# Fitting a nanobody to a face of aromatic rings and acids

How does a binder cover a surface that is both oily and charged? Aromatic rings favor close nonpolar packing, while carboxylates are costly to take out of water without a polar partner. The DUF7344 domain-containing protein from Haladaptatus presents both, on helices beside an exposed loop. Our binder is a nanobody, with binding loops CDR1, CDR2 and CDR3.

Target: MARDTEDTLYDILLDPSLDDDVYRALASRRRRYAVYALMEWDRVSMDELADVLTGWLYASEYRMATPDDRNRLITELRHEHVHMLRKAGLAGYDSSGDGLVLPELAYPVARLLRWARRNEYPN

Starting nanobody: QVQLQESGGGLVQAGGSLRLSCAASGRTKRILLMGWFRQAPGKEREFVATIDRILSFEYYTDSVKGRFTISRDNAKNTVYLQMNSLKPDDTAVYYCAASETAAGGVRGIGAYAYWGQGTQVTVSS

Backbone model:
């Protein structure tokens, strides 16, 4: 039964409740990867998120990320990506203020994210 | 804190297939990468394949692409290596490896903090 239910991109993208902030947030691979980590673990610190993202972003380059690569990513996360994710309802701060959590997602948003995660390419 | 147990090794004729399994136990919630390295007699341990927990991105060394498939069951904290079209050059001890981070890359031995004891795969000509 579950195997016979498939969402197509057409059906997902035509949902009228998806807003521009969601699409704008998901236009960045870094922001998509951040949301996928939150979907898996519900809560991540900024340091944990940076470690996960640098790994994915540099895995195909056959090299380790440098401290500068990681610091640049943390700066981008703090000053751009977290803001855009929060505006779109795709991330929030935990009670301590130091970590990120996945908010309750509206069903169309969750559908879009599950489809996007299934169809991501490594780079 | 994390223990890895391999199984599925054995003796097989060239052209045959084997499926390796690696089950992780202990503090497994934050394991991000699980994969396989191998070491043939007289050679250094080399990367074979790895898969990540979140996106299920699969990474392979060139010599096994198209023949080996890595897969993962996150609910069981287990990874599998389906090895098809086996060649005598695939003979090695296969080690499961795991990491809580990908910041060190995915292919280097030094990227992995946890290791199994290994399982022998022998491919006869």
């Amino acid at each position: 039964m579950a195997r016979d239910t498939e969402d197509t991109l057409y059906d997902i993208l035509l949902d009228p409740s998806l807003d521009d902030d969601v699409y704008r947030a998901l236009a960045s691979r870094r922001r998509r990867y951040a949301v996928y980590a939150l979907m898996e673990w519900d809560r991540v610190s900024m340091d944990e998120l940076a470690d996960v993202l640098t790994g994915w972003l540099y895995a195909s380059e056959y090299r380790m990320a440098t401290p500068d690569d990681r610091n640049r990513l943390i700066t981008e996360l703090r000053h751009e990506h977290v803001h855009m994710l929060r505006k779109a309802g795709l991330a929030g701060y935990d009670s301590s203020g130091d970590g990120l959590v996945l908010p309750e997602l509206a069903y169309p948003v969750a559908r879009l994210l599950r489809w996007a995660r299934r169809n991501e390419y490594p780079n | 804190q994390v223990q890895l147990q391999e199984s599925g090794g054995g003796l097989v004729q060239a052209g045959g297939s084997l499926r390796l399994s690696c089950a992780a136990s202990g503090r497994t919630k934050r394991i991000l990468l699980m994969g396989w390295f191998r070491q043939a007699p007289g050679k250094e341990r080399e990367f074979v394949a790895t898969i990540d927990r979140i996106l299920s991105f699969e990474y392979y060394t060139d010599s096994v692409k198209g023949r080996f498939t890595i897969s993962r069951d996150n609910a069981k904290n287990t990874v599998y290596l389906q090895m098809n079209s086996l060649k005598p050059d695939d003979t090695a001890v296969y080690y499961c490896a795991a990491s809580e981070t990908a910041a060190g890359g995915v292919r280097g031995i030094g990227a992995y903090a946890y290791w199994g004891q290994g399982t022998q795969v022998t491919v006869s000509s």

Residues are numbered sequentially along each chain, without an antibody numbering scheme. All structures and changes in binding here come from computation, with nothing measured. Each variant edits the baseline, the best design so far.

## Across the helical face

Q: The binder's Arg30, in CDR1, lies against target Trp41, forms a salt bridge with Glu48 and hydrogen-bonds to the Arg43 backbone. Its Leu55, in CDR2, sits among target Tyr33, Tyr36, Trp56, Arg117 and Glu120. What does Arg30→Glu/Leu55→Met do?

A: Predicted binding is much weaker, and no reliable complex emerges. A new acid facing target Glu48 would plausibly turn attraction into repulsion, though the pair cannot tell us what methionine does alone.

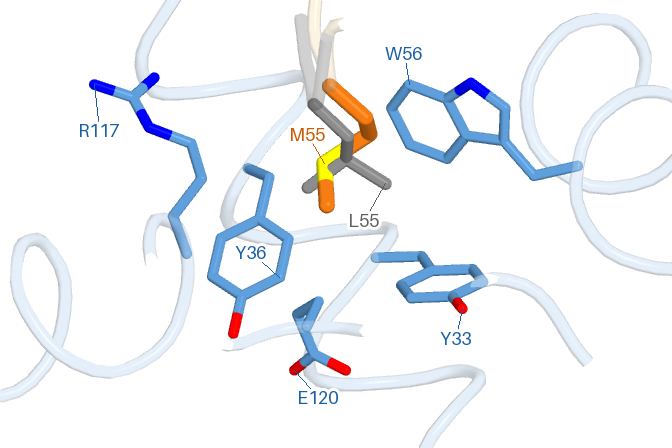
Leu55→Met near target Tyr33, Tyr36 and Trp56, with the old side chain gray, the new one orange and target residues blue. Here and below, any dashes link polar atoms that lie close in one sampled model; the discussion ignores those that don't recur across predictions.

Q: In CDR3, Thr101 rests on target Asp51 and Ala102 on target Gly55. What comes of Thr101→Asn/Ala102→Ser?

A: The pair is predicted to be beneficial and becomes the baseline. Asn101 stays on Asp51, while Ser102 keeps the Gly55 contact and adds a hydrogen bond to the Asp51 backbone. Elsewhere, binder Asp52 loses its bond to target Trp56, and Ile54 leaves target Ala37. Serine may suit this spot by adding a polar group with little bulk.

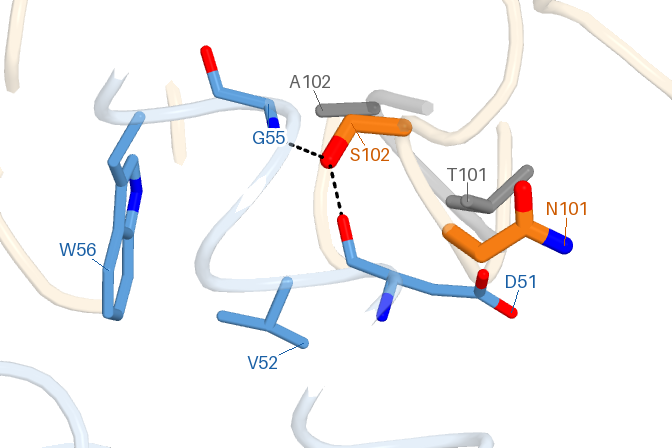
Thr101→Asn/Ala102→Ser beside target Asp51, Val52 and Gly55.

## CDR2 and its neighbors around Trp56

Q: Binder Leu55 touches target Tyr33, Tyr36, Trp56 and Glu120, and Phe57 lies along the target's tail at Glu120, Tyr121 and Pro122. How does Leu55→Glu/Phe57→Leu fare?

A: It is a far poorer predicted binder, with no trustworthy placement. The likely cost is a carboxylate set among rings and beside another acid.

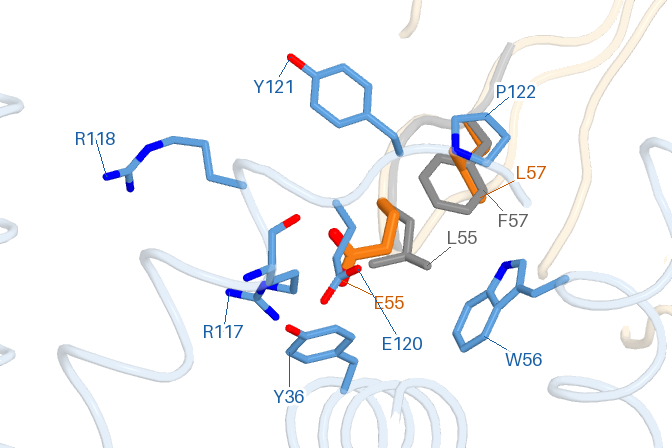
Leu55→Glu/Phe57→Leu laid onto the baseline's pose, near target Trp56, Glu120 and Tyr121.

Q: Binder Ile54 nestles against target Tyr36, Glu40, Trp41 and Trp56, next to Leu55 in the aromatic patch. What about Ile54→Asp/Leu55→Tyr?

A: The predicted effect is strongly deleterious, and the binding mode is uncertain. Aspartate would give up nonpolar packing and bring negative charge toward target Glu40, while tyrosine may crowd the patch.

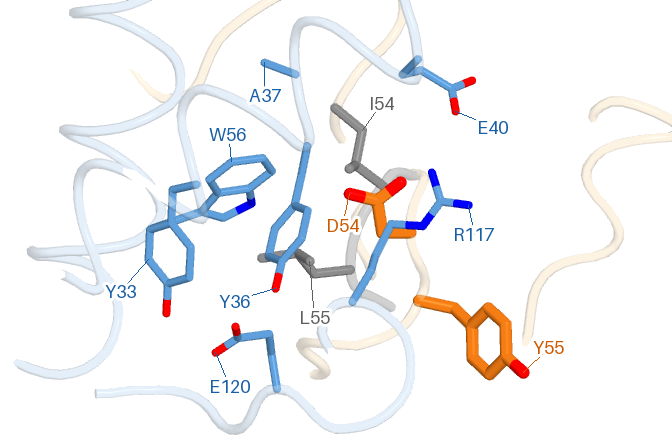
Ile54→Asp/Leu55→Tyr overlaid on the baseline's pose, with target Tyr36, Glu40 and Trp56.

Q: Binder Phe57 contacts the target's tail, and Ser102 sits on target Gly55, bonded to the Asp51 backbone. What happens with Phe57→Pro/Ser102→Val?

A: Predicted binding weakens sharply, leaving no dependable structure. Proline could distort CDR2, and branched valine may be too wide for a position so close to the target helix.

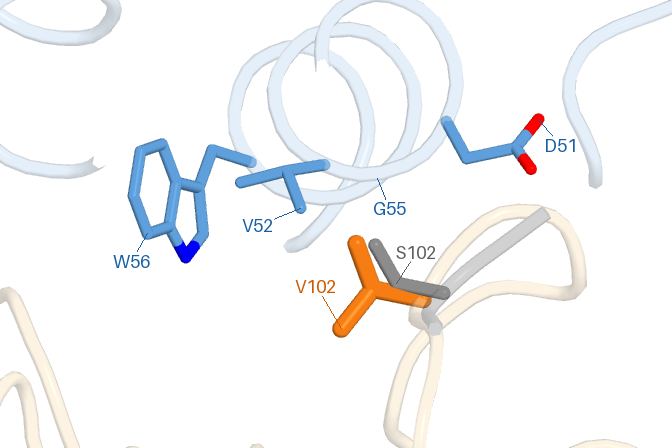
Ser102→Val beside target Asp51, Gly55 and Trp56.

Q: Binder Tyr59 leans on target Ala59, and Ser102 meets target Asp51 and Gly55. Where does Tyr59→Arg/Ser102→Asp leave us?

A: With a much poorer predicted binder, whose position is unresolved. Aspartate beside target Asp51 probably brings repulsion, and arginine has no obvious charged partner in target Ala59.

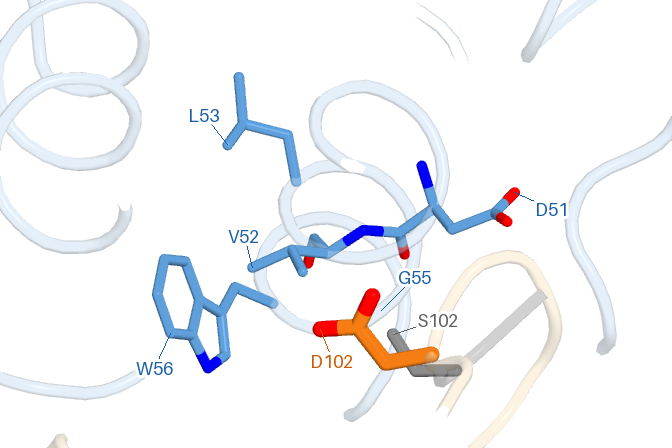
Ser102→Asp placed on the baseline's pose, near target Asp51, Val52 and Gly55.

## The edges of the aromatic patch

Q: In CDR2, Arg53 forms a salt bridge with target Glu40, and Tyr59 covers target Ala59. What is the effect of Arg53→Trp/Tyr59→Asn?

A: Predicted binding is weaker. Trp53 finds no lasting partner, and Asn59 only grazes Ala59. Binder Asp52 regains its bond to target Trp56, but Lys29 loses its backbone bond to target Trp41. Giving up both an ion pair and some packing probably explains the decline.

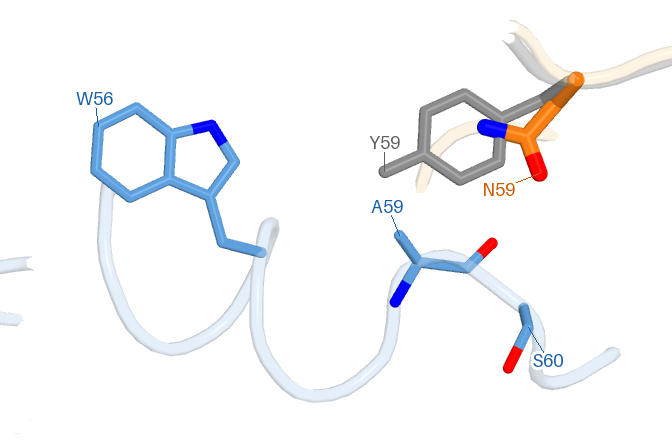
Tyr59→Asn near target Trp56, Ala59 and Ser60.

Q: Binder Arg30 engages target Trp41, Arg43 and Glu48, while Leu32 contacts target Trp41 and Val52. What follows from Arg30→Gly/Leu32→Pro?

A: A large predicted loss, with no credible docking arrangement. Glycine offers neither charge nor a side chain to pack, and proline may reshape CDR1.

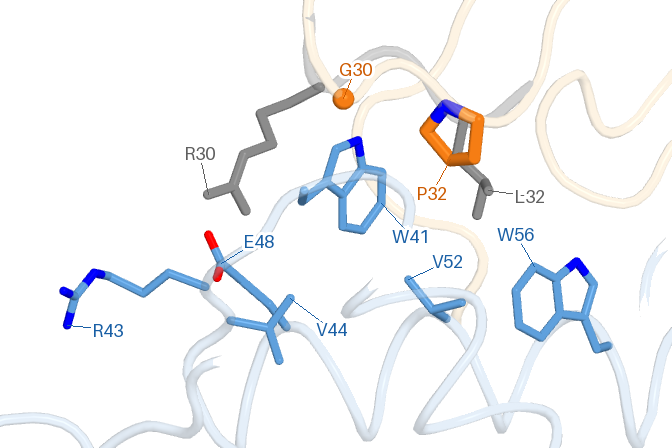
Arg30→Gly/Leu32→Pro superimposed on the baseline's pose, by target Trp41, Glu48 and Val52.

Q: Binder Arg30, paired with target Glu48, shares target Trp41 with Ile54, which also touches target Tyr36, Glu40 and Trp56. How does Arg30→Tyr/Ile54→Met compare?

A: Predicted binding is far weaker, and the complex is poorly defined. Tyrosine cannot make the salt bridge, and flexible methionine may fill the space less well than isoleucine.

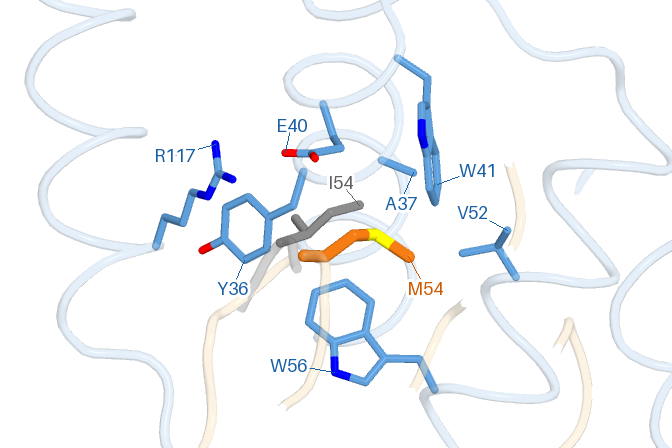
Ile54→Met among target Tyr36, Glu40, Trp41 and Trp56.

Q: Binder Asp52 just brushes target Trp56, while Leu55 packs against that ring and target Tyr33, Tyr36 and Glu120. What do we expect from Asp52→Pro/Leu55→Trp?

A: It is predicted to be highly deleterious, with no settled orientation. The indole may be too large for the patch, or proline may bend the loop out of position.

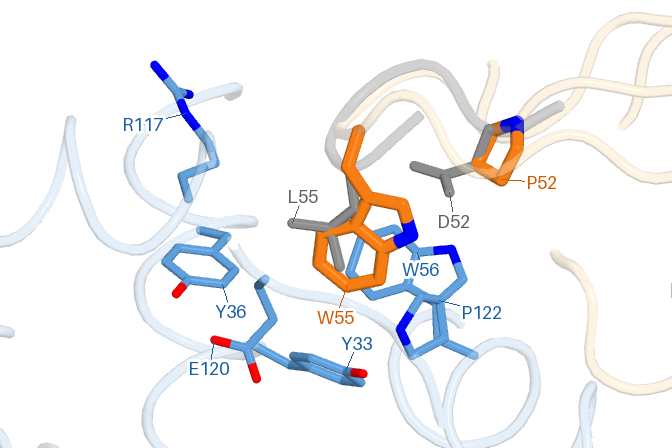
Asp52→Pro/Leu55→Trp near target Tyr33, Tyr36 and Trp56.

Q: Binder Arg30 meets target Trp41, Arg43 and Glu48, and Phe57 meets target Glu120, Tyr121 and Pro122. What does Arg30→His/Phe57→Tyr bring?

A: A much poorer predicted binder, lacking a reliable fit. Histidine is shorter than arginine and mostly uncharged, so it is unlikely to sustain the Glu48 bridge. The added hydroxyl's role is unknown.

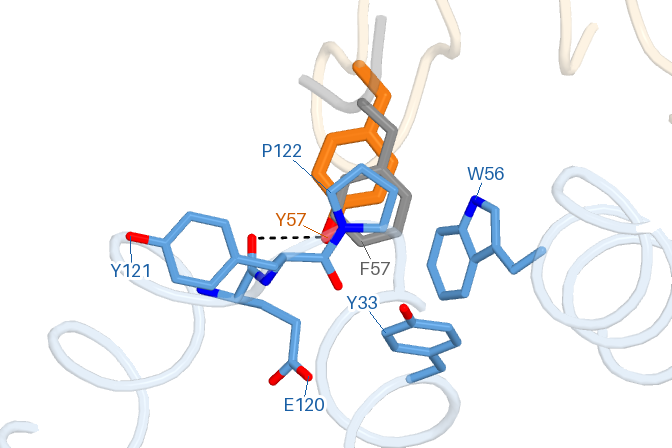
Phe57→Tyr beside target Glu120, Tyr121 and Pro122.

Q: Binder Arg30 pairs with target Glu48 while contacting Trp41 and Arg43, and binder Arg53 pairs with target Glu40. How about Arg30→Lys/Arg53→His?

A: Predicted binding is much weaker. Lys30 keeps the Trp41 packing and the Glu48 bridge but not the bond to the Arg43 backbone, and His53 hardly reaches Glu40. These losses may contribute, but they do not readily explain so large a drop.

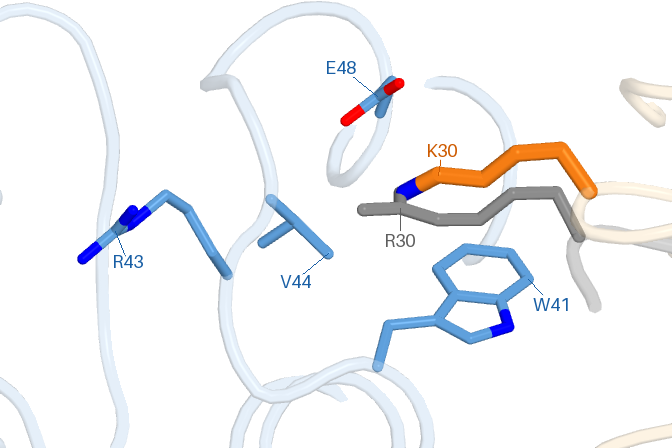
Arg30→Lys near target Trp41, Arg43 and Glu48.

## CDR3 and the target loop

Q: Binder Leu55 lies among target Tyr33, Tyr36, Trp56 and Glu120, and Ala103, in CDR3, touches target Asp51. What results from Leu55→Met/Ala103→Gln?

A: Predicted binding is stronger, and both edits join the baseline. Met55 keeps leucine's partners and also reaches target Arg117. Gln103 packs against target Met64 and bonds backbone to backbone with Ala65, while binder Gly105 and Val106 gain backbone bonds to target Tyr58 and Ala59. Closer pairing of CDR3 with the target loop may drive the gain. Since Met55 is tolerated here, Arg30→Glu looks the likelier cause of the first variant's loss.

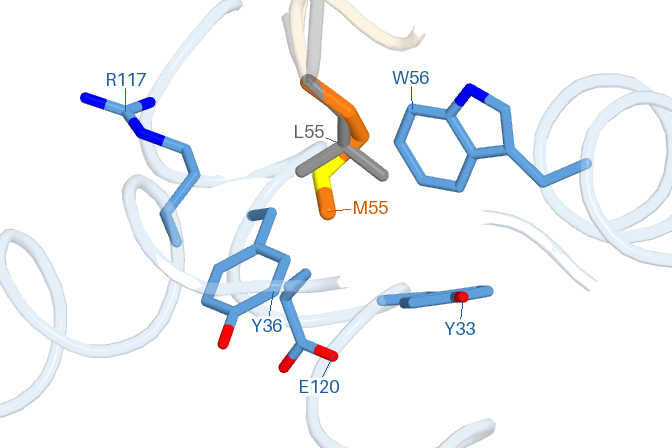
Leu55→Met with target Tyr33, Tyr36, Trp56, Arg117 and Glu120.

Q: Binder Tyr59 now contacts target Ala59 and Pro122, and Ser102 shares a backbone hydrogen bond with target Gly55. What does Tyr59→Phe/Ser102→Ile do?

A: The pair is predicted to be strongly deleterious. Phe59 retains only Ala59, and Ile102 presses on target Val52 and Gly55 without the backbone bond. Binder Leu32 gains target Trp41, but Gln103 shifts from target Met64 and Ala65 to Asp51, and Gly105 loses target Tyr58. Bulk at 102 may pry CDR3 out of alignment.

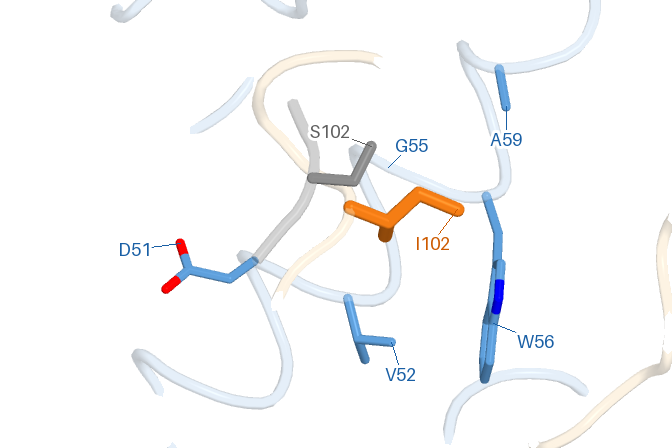
Ser102→Ile against target Val52, Gly55 and Trp56.

Q: Binder Phe57 lies on target Glu120, Tyr121 and Pro122, whereas Gly108 has no consistent target contact. What happens with Phe57→Thr/Gly108→Leu?

A: This is a better predicted binder, and it becomes the baseline. Thr57 lets go of the tail, while Leu108 packs on target Arg63, plausibly along its hydrocarbon stem. Binder Leu32, Asn101 and Ser102 gain contacts with target Trp41, Gly55 and Asp51 respectively, while Arg30 loses its bond to target Arg43 and Ile54 leaves target Tyr36. The tail contact appears dispensable here, though neither edit can be credited alone.

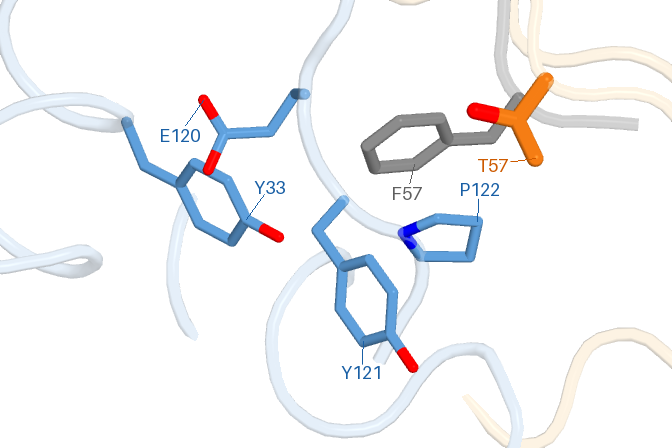
Phe57→Thr near target Glu120, Tyr121 and Pro122.

Q: Binder Gln103 contacts target Met64 and the Ala65 backbone, and Gly110 skims Met64. How does Gln103→Ile/Gly110→Ser fare?

A: Predicted binding is far weaker. Ile103 keeps the backbone bond but trades Met64 for target Asp51 and Thr54, and Ser110 still only skims Met64. Binder Asn101 leaves target Gly55 and bonds to Asp51, Ser102 loses Asp51, and Lys29 stops packing on target Trp41, although Arg30 and Ile54 recover their lost contacts. A shifted CDR3 may be responsible.

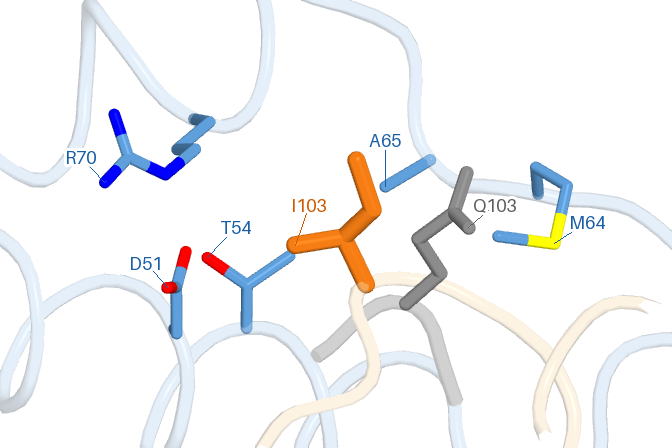
Gln103→Ile among target Asp51, Thr54, Met64 and Ala65.

Q: Binder Glu58 makes no regular contact with the target, while Gln103 meets target Met64 and Ala65. What comes of Glu58→Ile/Gln103→Ile?

A: A poorer predicted binder. Ile58 also stays clear of the target, and Ile103 keeps its backbone bond but packs on Ala65 in place of Met64. Arg30 and Ile54 recover their contacts again, but binder Leu32 loses target Trp41, Asn101 moves from target Gly55 to Asp51, and Ser102 leaves Asp51. Branching at 103 may disturb the neighboring residues.

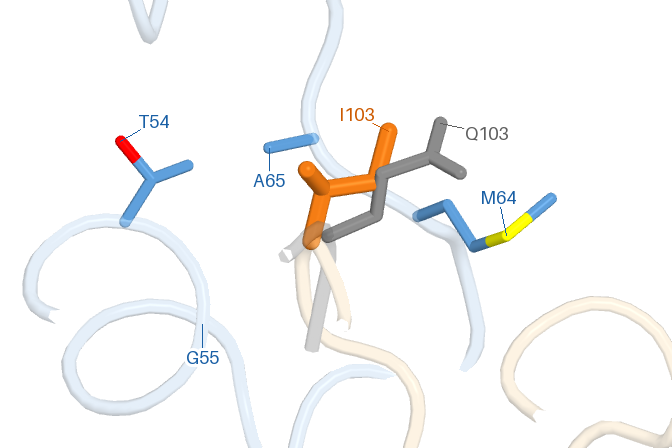
Gln103→Ile near target Gly55, Met64 and Ala65.

Q: Binder Ile109 has no persistent target partner, and Gln103 holds target Met64 and Ala65. What is the effect of Gln103→Ile/Ile109→Ala?

A: It is predicted to be deleterious. Ala109 stays out of contact, Ile103 keeps both partners, binder Gly105 gains a backbone bond to target Arg63, and Ile54 regains target Tyr36. Yet Asn101 again loses target Gly55, and Ser102 loses target Asp51. Those two losses recur with every Ile103 variant, suggesting that isoleucine unseats this stretch of CDR3.

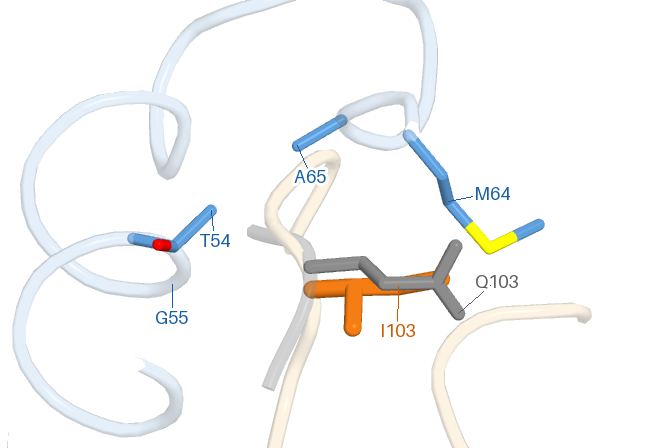
Gln103→Ile with target Thr54, Met64 and Ala65.

## The whole interface

The best design carries Leu55→Met/Phe57→Thr/Thr101→Asn/Ala102→Ser/Ala103→Gln/Gly108→Leu. Its predicted binding is far stronger than that of the starting nanobody, and its interface is modelled with confidence.

Final nanobody: QVQLQESGGGLVQAGGSLRLSCAASGRTKRILLMGWFRQAPGKEREFVATIDRIMSTEYYTDSVKGRFTISRDNAKNTVYLQMNSLKPDDTAVYYCAASENSQGGVRLIGAYAYWGQGTQVTVSS

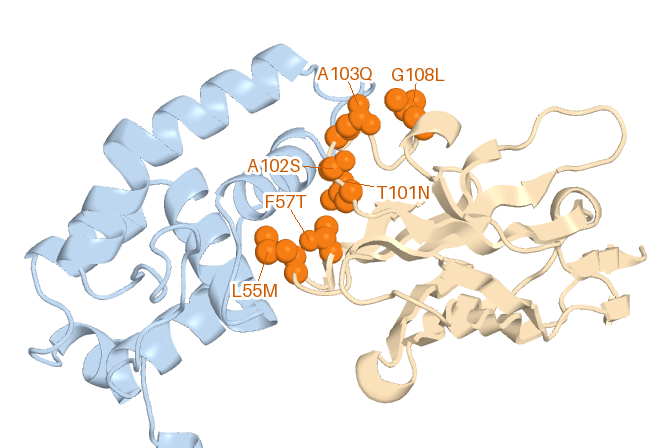
The final complex, with the target pale blue, the binder pale orange and side chains that differ from the start as orange spheres.

So what does this target want? Because edits came in pairs, the preferences are inferences. In CDR1, the predictions favor arginine at binder position 30, paired with target Glu48, with Lys29 and Leu32 against target Trp41. In CDR2, they favor medium-sized nonpolar side chains on the aromatic patch: isoleucine at 54 and methionine or leucine at 55. Tyr59 covers target Ala59, and position 57 need not be aromatic. Arg53 seems worth keeping, although its salt bridge is absent from the final model.

In CDR3, the predictions favor asparagine at 101 and a small residue such as serine at 102, against target Gly55 and Asp51. They also favor glutamine at 103 on target Met64, leucine at 108 on target Arg63, and backbone bonds from binder Gln103, Gly105 and Val106 to the target. They disfavor acids at binder positions 30, 54, 55 and 102, large rings at 55, branched side chains at 102 and 103, and proline at 32, 52 or 57.